# Replacements in a minibinder against a Leucobacter tail assembly chaperone

The target, a tail assembly chaperone from Leucobacter or possibly one domain of it: MTETTRTKSAKKPADHKPANTATVKVKYAGAEFEVPVGAASSARLLRLLEKNAIAAAIERLIGDDGYDRLLDAIEDGFGTDDMEKVAEFLGKALEAAGAKN

The starting binder, 88 residues long: DPISPEETNAIVLLLALYDALPEEAFRAVARKYLRRFGGERFLRKFRQFIDEKRAAGADPEEIRKYEEVYEYVKKINEELLREERERN

Predicted structure:
Amino acid sequence: MTETTRTKSAKKPADHKPANTATVKVKYAGAEFEVPVGAASSARLLRLLEKNAIAAAIERLIGDDGYDRLLDAIEDGFGTDDMEKVAEFLGKALEAAGAKN
Amino acid sequence: DPISPEETNAIVLLLALYDALPEEAFRAVARKYLRRFGGERFLRKFRQFIDEKRAAGADPEEIRKYEEVYEYVKKINEELLREERERN
Repeated sequence: MTETTRTKSAKKPADHKPANTATVKVKYAGAEFEVPVGAASSARLLRLLEKNAIAAAIERLIGDDGYDRLLDAIEDGFGTDDMEKVAEFLGKALEAAGAKN
Repeated sequence: DPISPEETNAIVLLLALYDALPEEAFRAVARKYLRRFGGERFLRKFRQFIDEKRAAGADPEEIRKYEEVYEYVKKINEELLREERERN
């Protein structure tokens, strides 16, 4: 018997959670990125998403250098730094990092 | 009637986040976008986005997923409109 239903919401308490940052690896466009576990539960990330601030959201997940690497990988793989690919990465990263305990 | 870059960003972000966020977080994001871009106008642009993708030959499975997200966002908009009327 399993533990009931898995915790589908994977939410953390909304406290100042400084830093126990295990990461998950996400491959996209031929490159690999480390994304903090639990990122989909971040209130600061949600605020950025509500503002439609996709670049800042990704920079929060993988850093400025990581974002530059992502854009380079997208351009190398697809010929342009297409916003739809950037959004696709963000969704895949959050899904991998967050949700499915 | 073209889709603005800001509208496009919002649409593609909702499509990417639908399965990646907890439902309540997704709803919060969608409600912000519906209010910012005009609920009915935003839904029209979302439909236009899907139609353009279908015409460009997008995978039918992807189109089916886009339709699912569209319908959920439409439901959220209907809830918003009801809430606004009942406020008074």

The site combines a hydrophobic patch (target Leu46, Leu49, Ile54, Met83, Ala87 and Leu94) with polar residues such as Glu50, Asn52, Asp82 and Glu84. The binder's first helix lays Val12, Leu13, Ala16, Leu17 and Ala20 across it, followed by Leu21 in a loop. Its second helix covers the target around Leu46 and Glu50, and its third supplies a salt bridge.

All structures and binding effects here are computed, and none is measured. Each mutant is made from the running best, initially the starting binder, and every replacement is in the binder.

## Leu21→Arg

Could you say whether Leu21→Arg is favourable for binding? No, it is predicted to be strongly unfavourable. Leu21 rests against the target's Leu49, whereas the arginine mutant cannot be placed reliably on the target. A long, charged side chain probably suits this hydrophobic spot poorly.

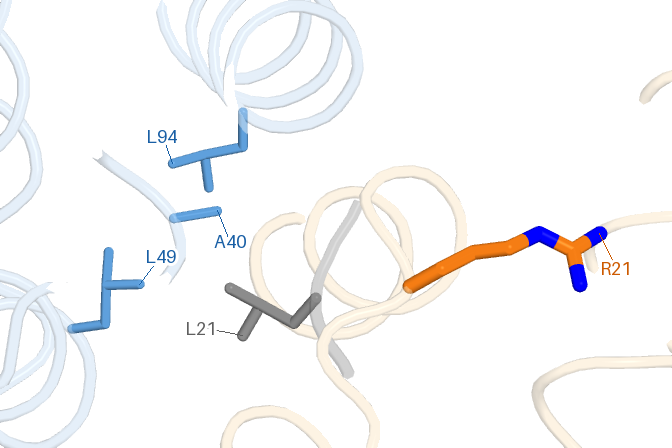
Leu21→Arg beside target Ala40, Leu49 and Leu94, with the old side chain gray, the new one orange and target residues blue. Here and below, any dashes link polar atoms that lie close in one sampled model; the text follows the consensus of the predictions, so the two can differ.

## Ala10→Val

What does Ala10→Val do to binding? It is predicted to impair it severely. Both residues, in the first helix, only graze the target's Asn52. Binder Tyr33 gains hydrogen bonds to the backbone of target Glu50 and Asn52, while binder Val29 leaves target Leu49. The branched valine may shift the helices, but these contacts hardly explain so large a loss.

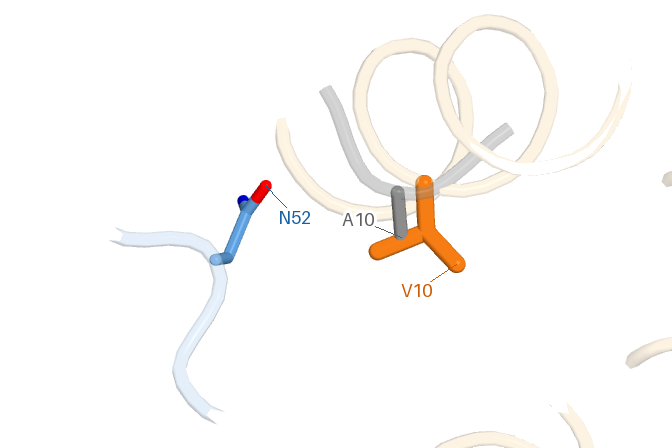
Ala10→Val beside target Asn52.

## Lys53→Glu

Does Lys53→Glu push affinity up or down? Far down, by prediction. Lys53, in the third helix, forms a salt bridge with the target's Glu84. Glutamate puts a like charge there instead, and binder Val12 loses target Ala87. Attraction turning into repulsion is the likely cause.

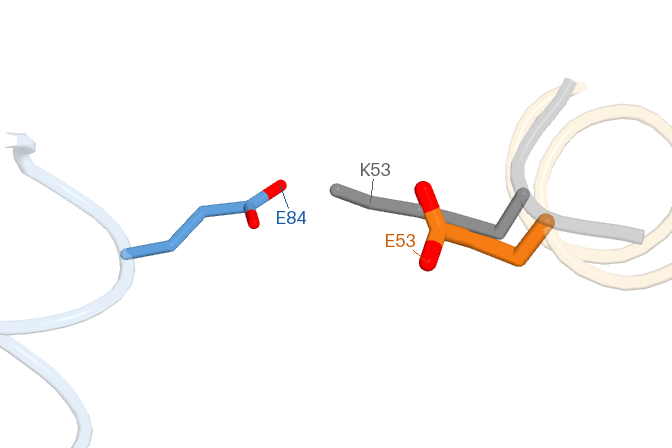
Lys53→Glu beside target Glu84.

## Ala16→Leu

Would Ala16→Leu disrupt binding? Yes, the modelled disruption is severe. Ala16 sits against the target's Ala87, and with leucine no dependable binding arrangement emerges. The helices probably approach too closely here to admit a larger side chain.

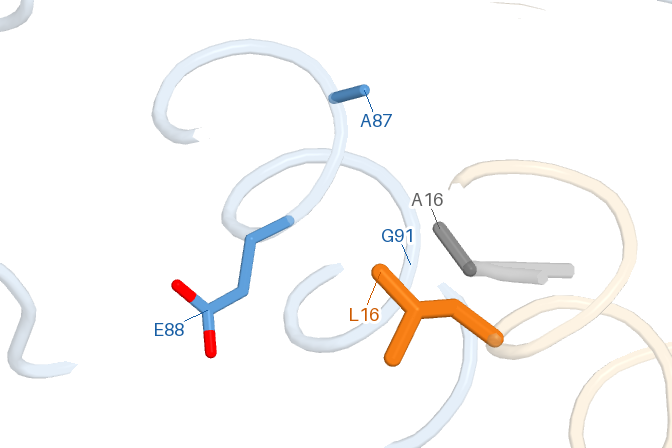
Ala16→Leu beside target Ala87, Glu88 and Gly91.

## Thr8→Tyr

Would Thr8→Tyr leave the binder binding any differently? Yes, it is expected to bind much more strongly. Thr8, early in the first helix, makes no lasting contact. Tyrosine lies against the target's Asp82 and hydrogen-bonds to it, apparently extending the interface enough to outweigh binder Glu62 now approaching the like-charged target Glu84. This mutant becomes the running best.

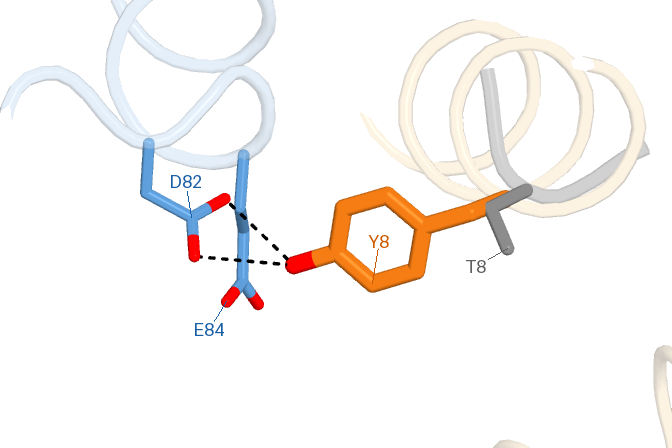
Thr8→Tyr beside target Asp82 and Glu84.

## Leu21→Lys, Ala28→Arg and Tyr66→Phe

Which binds more tightly, the mutant with Leu21→Lys, Ala28→Arg and Tyr66→Phe or the running best? The running best does, in the prediction. Position 21 trades target Leu49 for Leu94, position 66 gives up a faint touch on target Glu84, and binder Pro22 leaves target Ala99. Arg28 in the second helix gains contact with target Leu46 and a salt bridge to Glu50, but this seems not to cover the losses.

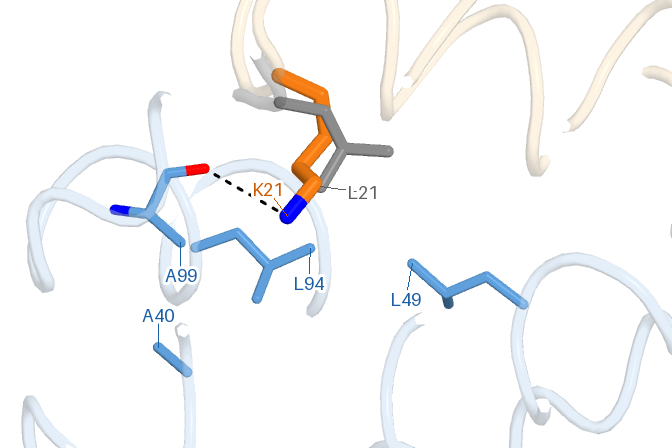
Leu21→Lys beside target Ala40, Leu49, Leu94 and Ala99.

## Asn9→Glu, Leu21→Ala and Lys53→Arg

Are Asn9→Glu, Leu21→Ala and Lys53→Arg favourable together? No, they are computed to be highly unfavourable. The original residues meet target Met83, Leu49 and Glu84 respectively, while the mutant finds no convincing position. Arginine keeps the positive charge, so the new acid beside methionine and the shortened loop residue are likelier culprits, though neither is tested alone.

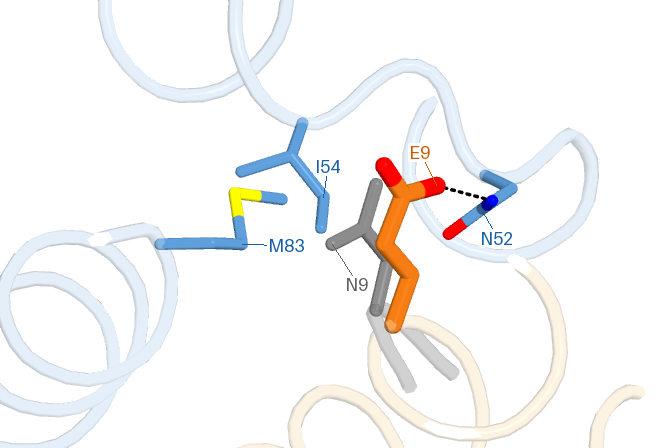
Asn9→Glu beside target Asn52, Ile54 and Met83.

## Arg87→Asn

Can you explain what Arg87→Asn does to binding? It leaves predicted binding essentially unchanged. Neither residue, near the end of the binder's fourth helix, keeps any contact with the target, so the lost charge presumably matters little. The running best keeps arginine.

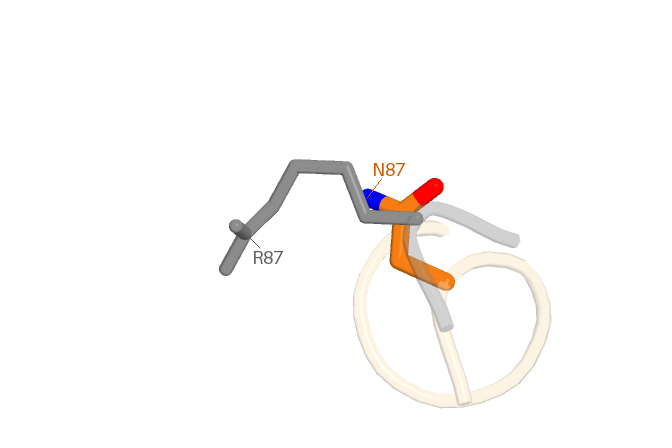
Arg87→Asn, with no target residue near enough to be drawn.

## Tyr8→Lys

In your opinion, does Tyr8→Lys push affinity up or down? Down, as modelled. Lysine abandons the target's Asp82 to lie against Glu84 in a salt bridge. Binder Glu62 moves away from that glutamate, but binder Pro22 loses target Ala99. The ring and its hydrogen bond appear to be worth more than the new charge pair.

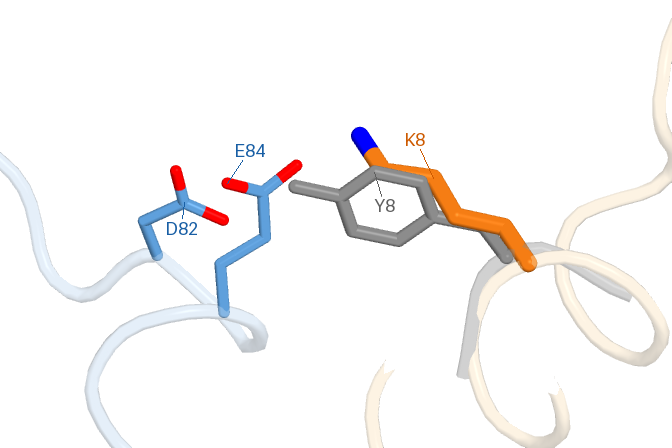
Tyr8→Lys beside target Asp82 and Glu84.

## Ala20→Phe

Would Ala20→Phe disrupt binding? Yes, and heavily, according to the prediction. Both residues touch the target's Gly91 and Glu95, and binder Leu17 even gains target Leu90, so the contacts show no obvious cause. Glycine allows a neighbouring helix to come very close, and a bulky ring may spoil that fit.

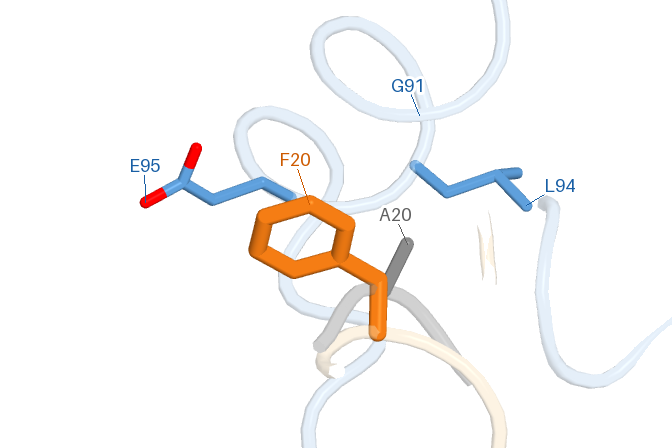
Ala20→Phe beside target Gly91, Leu94 and Glu95.

## Val12→Ala, Arg36→Ser and Tyr66→Ala

Would Val12→Ala, Arg36→Ser and Tyr66→Ala make any difference to binding? Yes, it is predicted to be weaker. Position 12 keeps target Glu84 but loses Ala87, position 36 loses its hydrogen bond to the backbone of target Glu50, and position 66 no longer brushes Glu84. Binder Val29 also leaves Glu50. Although binder Tyr8 now touches and hydrogen-bonds to Glu84, the shorter side chains together probably thin the interface.

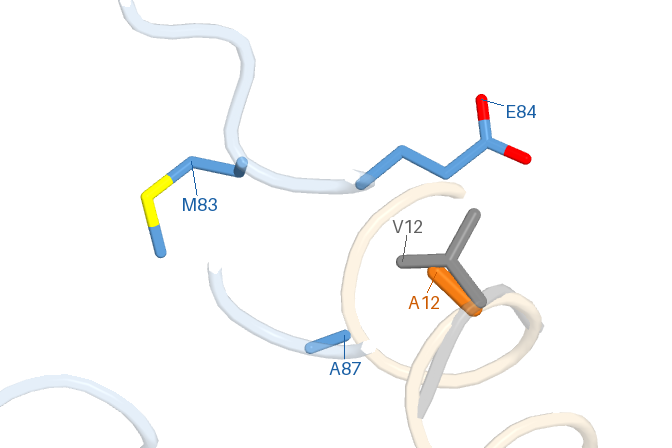
Val12→Ala beside target Met83, Glu84 and Ala87.

## Glu6→Gln, Val12→Ala and Leu21→Trp

Between the running best and the mutant with Glu6→Gln, Val12→Ala and Leu21→Trp, which binds more tightly? The running best, by a wide computed margin. Glu6 skims target Asn52, Val12 meets Glu84 and Ala87, and Leu21 meets Leu49, whereas the mutant's placement is uncertain. Ala12 still allowed a bound arrangement in the previous mutant, so crowding by tryptophan is a plausible suspect.

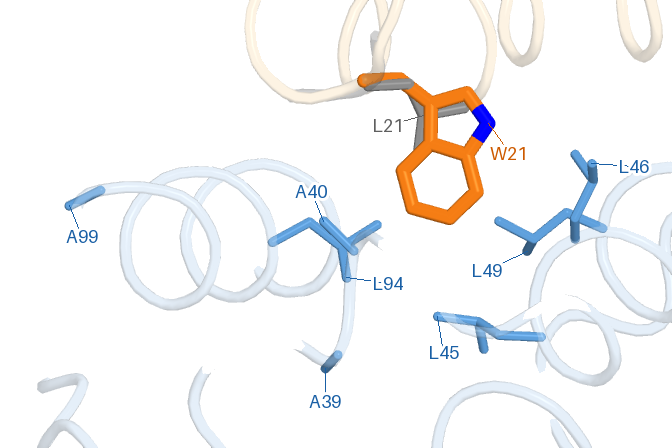
Leu21→Trp beside target residues including Ala40, Leu46, Leu49 and Leu94.

## Ala16→Glu, Leu21→Ile and Arg36→His

May I ask whether Ala16→Glu, Leu21→Ile and Arg36→His favour binding? No, the expected effect is very unfavourable. Glu16 keeps target Ala87 but also meets the like-charged Glu88. Ile21 touches target Leu94 instead of Leu49, and His36 drops the backbone bond to target Glu50. Binder Tyr8 switches its hydrogen bond from target Asp82 to Glu84, and binder Val12 loses Ala87. Together these suggest a displaced first helix.

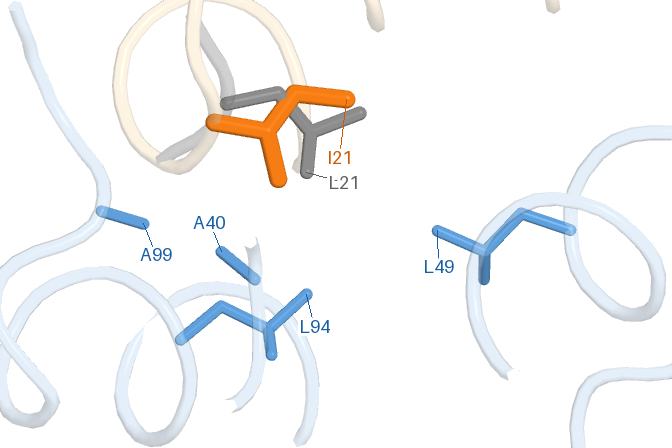
Leu21→Ile beside target Ala40, Leu49, Leu94 and Ala99.

## Tyr8→Asp, Ala16→Ser and Asp19→Arg

What do Tyr8→Asp, Ala16→Ser and Asp19→Arg do to binding? They greatly impair it in the model. Asp8 loses target Asp82, Arg19 forfeits the aspartate's salt bridge with target Lys100, and binder Asn9 leaves target Met83. Ser16 adds a hydrogen bond to the backbone of target Ala87, and binder Leu21 and Pro22 reach target Ala40. These gains seem too small to offset losses at both ends of the first helix.

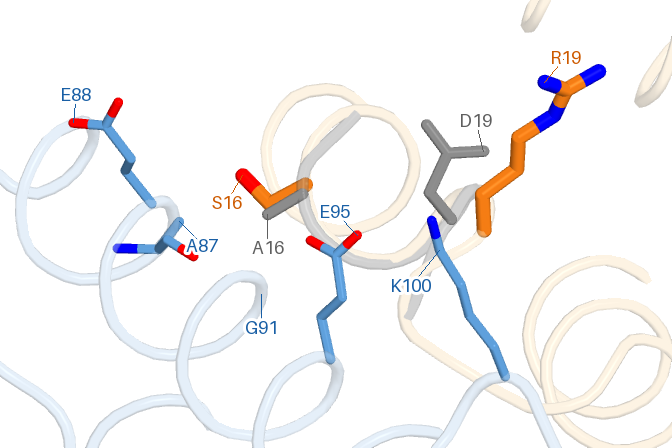
Ala16→Ser and Asp19→Arg beside target Ala87, Glu88, Gly91, Glu95 and Lys100.

## Ala20→Leu, Leu21→Trp and Tyr33→Phe

Do Ala20→Leu, Leu21→Trp and Tyr33→Phe push affinity up or down? Sharply down, it is predicted. Ala20 lies on target Gly91 and Glu95, Leu21 on Leu49, and Tyr33 on Glu50 and Asn52 with a hydrogen bond to the Leu49 backbone. The mutant settles into no trustworthy complex. Added bulk at positions 20 and 21 would fit the earlier results, though the missing hydroxyl cannot be judged separately.

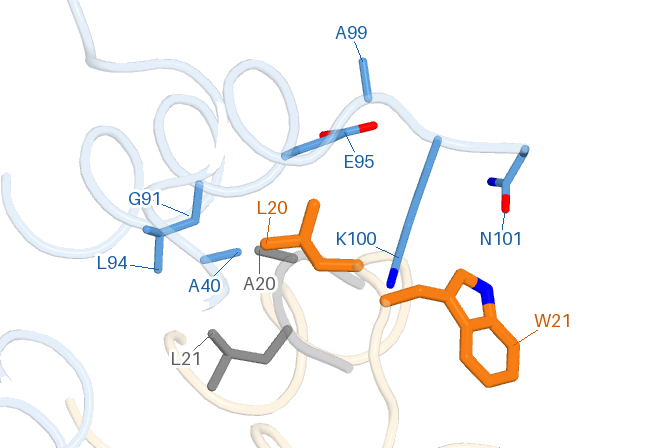
Ala20→Leu and Leu21→Trp beside target residues including Gly91, Leu94, Glu95 and Ala99.

## Tyr8→Thr, Pro22→Ser and Ala58→Val

Would Tyr8→Thr, Pro22→Ser and Ala58→Val disrupt binding? Yes, a large loss is computed. Thr8 cannot reach target Asp82, Ser22 in the loop loses target Ala99, and position 58 stays off the interface. Binder Asn9 and Val29 leave target Met83 and Glu50, while binder Asp19 nears the like-charged target Glu95. Undoing the tyrosine probably accounts for much of this, given its earlier benefit alone.

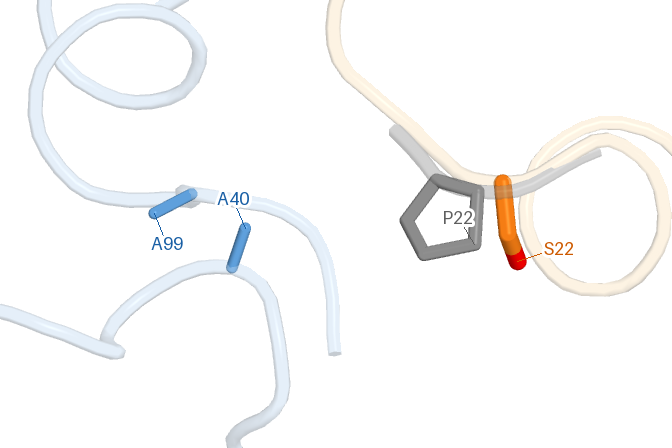
Pro22→Ser beside target Ala40 and Ala99.

## Ala16→Phe, Leu17→Asn and Val29→Tyr

Would the binder bind any differently with Ala16→Phe, Leu17→Asn and Val29→Tyr? Yes, much more weakly, by prediction. Ala16 faces target Ala87, while Leu17 and Val29 both cover target Leu49. No credible complex results from the replacements. Rings in snug spaces and an amide against a hydrophobic surface could each contribute.

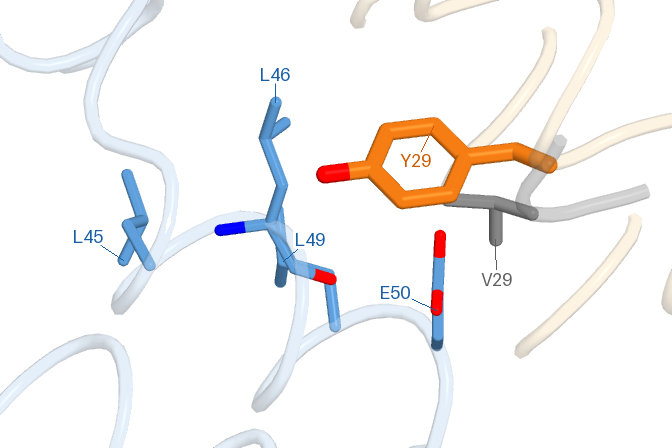
Val29→Tyr beside target Leu45, Leu46, Leu49 and Glu50.

## Ala25→Lys, Tyr33→Leu and Ile76→Thr

Which binds more tightly, the mutant with Ala25→Lys, Tyr33→Leu and Ile76→Thr or the running best? The mutant is predicted to. Lys25 touches target Leu46, as alanine did, and position 76 stays clear of the target. Leu33 keeps target Asn52 but gives up Glu50 and the hydrogen bond to the Leu49 backbone. Binder Leu21 also leaves Leu49, yet binder Tyr8 gains target Met83 and the backbone of binder Ala10 bonds to Asn52.

The smaller residue at 33 may let the first helix settle closer, but no replacement can be credited alone. All three enter the running best.

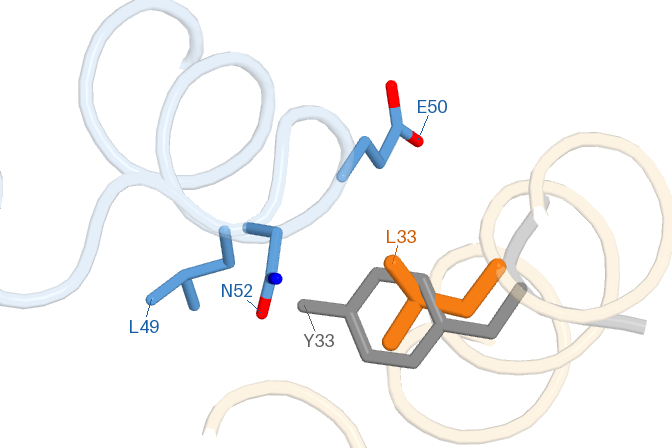
Tyr33→Leu beside target Leu49, Glu50 and Asn52.

## Glu6→Asp, Lys32→Glu and Lys53→Arg

Could you say whether Glu6→Asp, Lys32→Glu and Lys53→Arg are favourable? Together they are modelled as neutral. Position 6 keeps a backbone hydrogen bond to target Asn52, which needs no particular side chain. Position 32 still touches target Glu50 despite its reversed charge, and Arg53 preserves the salt bridge to target Glu84. The running best stands.

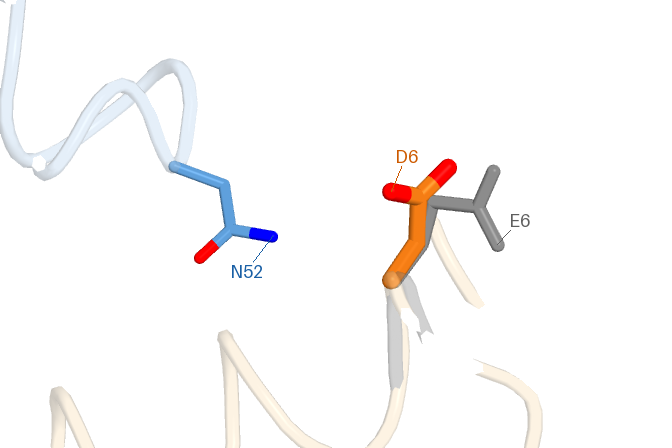
Glu6→Asp beside target Asn52.

## The final design and what the target wants

The best design overall carries Thr8→Tyr, Ala25→Lys, Tyr33→Leu and Ile76→Thr. It is predicted to bind far better than the starting binder, with a confidently modelled interface.

Its sequence: DPISPEEYNAIVLLLALYDALPEEKFRAVARKLLRRFGGERFLRKFRQFIDEKRAAGADPEEIRKYEEVYEYVKKTNEELLREERERN

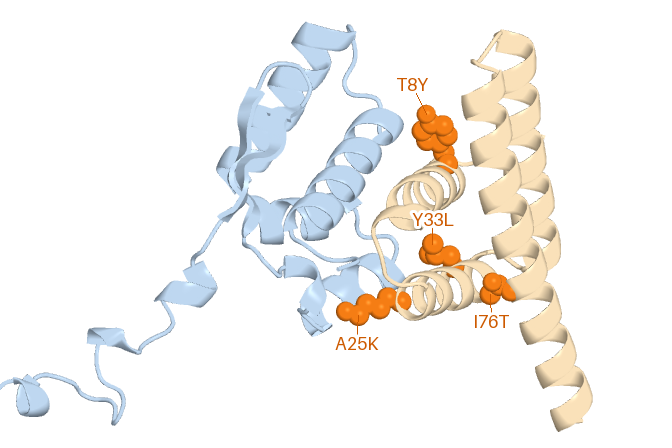
The final complex, with the target pale blue, the binder pale orange and side chains that differ from the start as orange spheres.

The predictions favour a close-fitting first helix on the binder, with tyrosine at 8 reaching target Asp82 and Met83, and small alanines at 10, 16 and 20 facing target Asn52, Ala87 and Gly91. Binder Val12, Leu13, Leu17 and Val29 provide hydrophobic cover over target Ala87, Ile54 and Leu49, although none is tested alone. Leucine remains the safest choice at 21, even though its contact with target Leu49 is absent from the final design.

Around this core, the predictions favour lysine or arginine at binder position 53 opposite target Glu84. The best design also has Arg36 bonding to the target's backbone, Pro22 against target Ala99 and Lys100, and Lys25 and Leu33, which are supported only as a group with Thr76. Binder positions 6, 32 and 87 look tolerant of the replacements tried.

The computed results argue against larger side chains at binder positions 10, 16 and 20, arginine at 21, an acid at 53, and trading away Tyr8, even for a new salt bridge.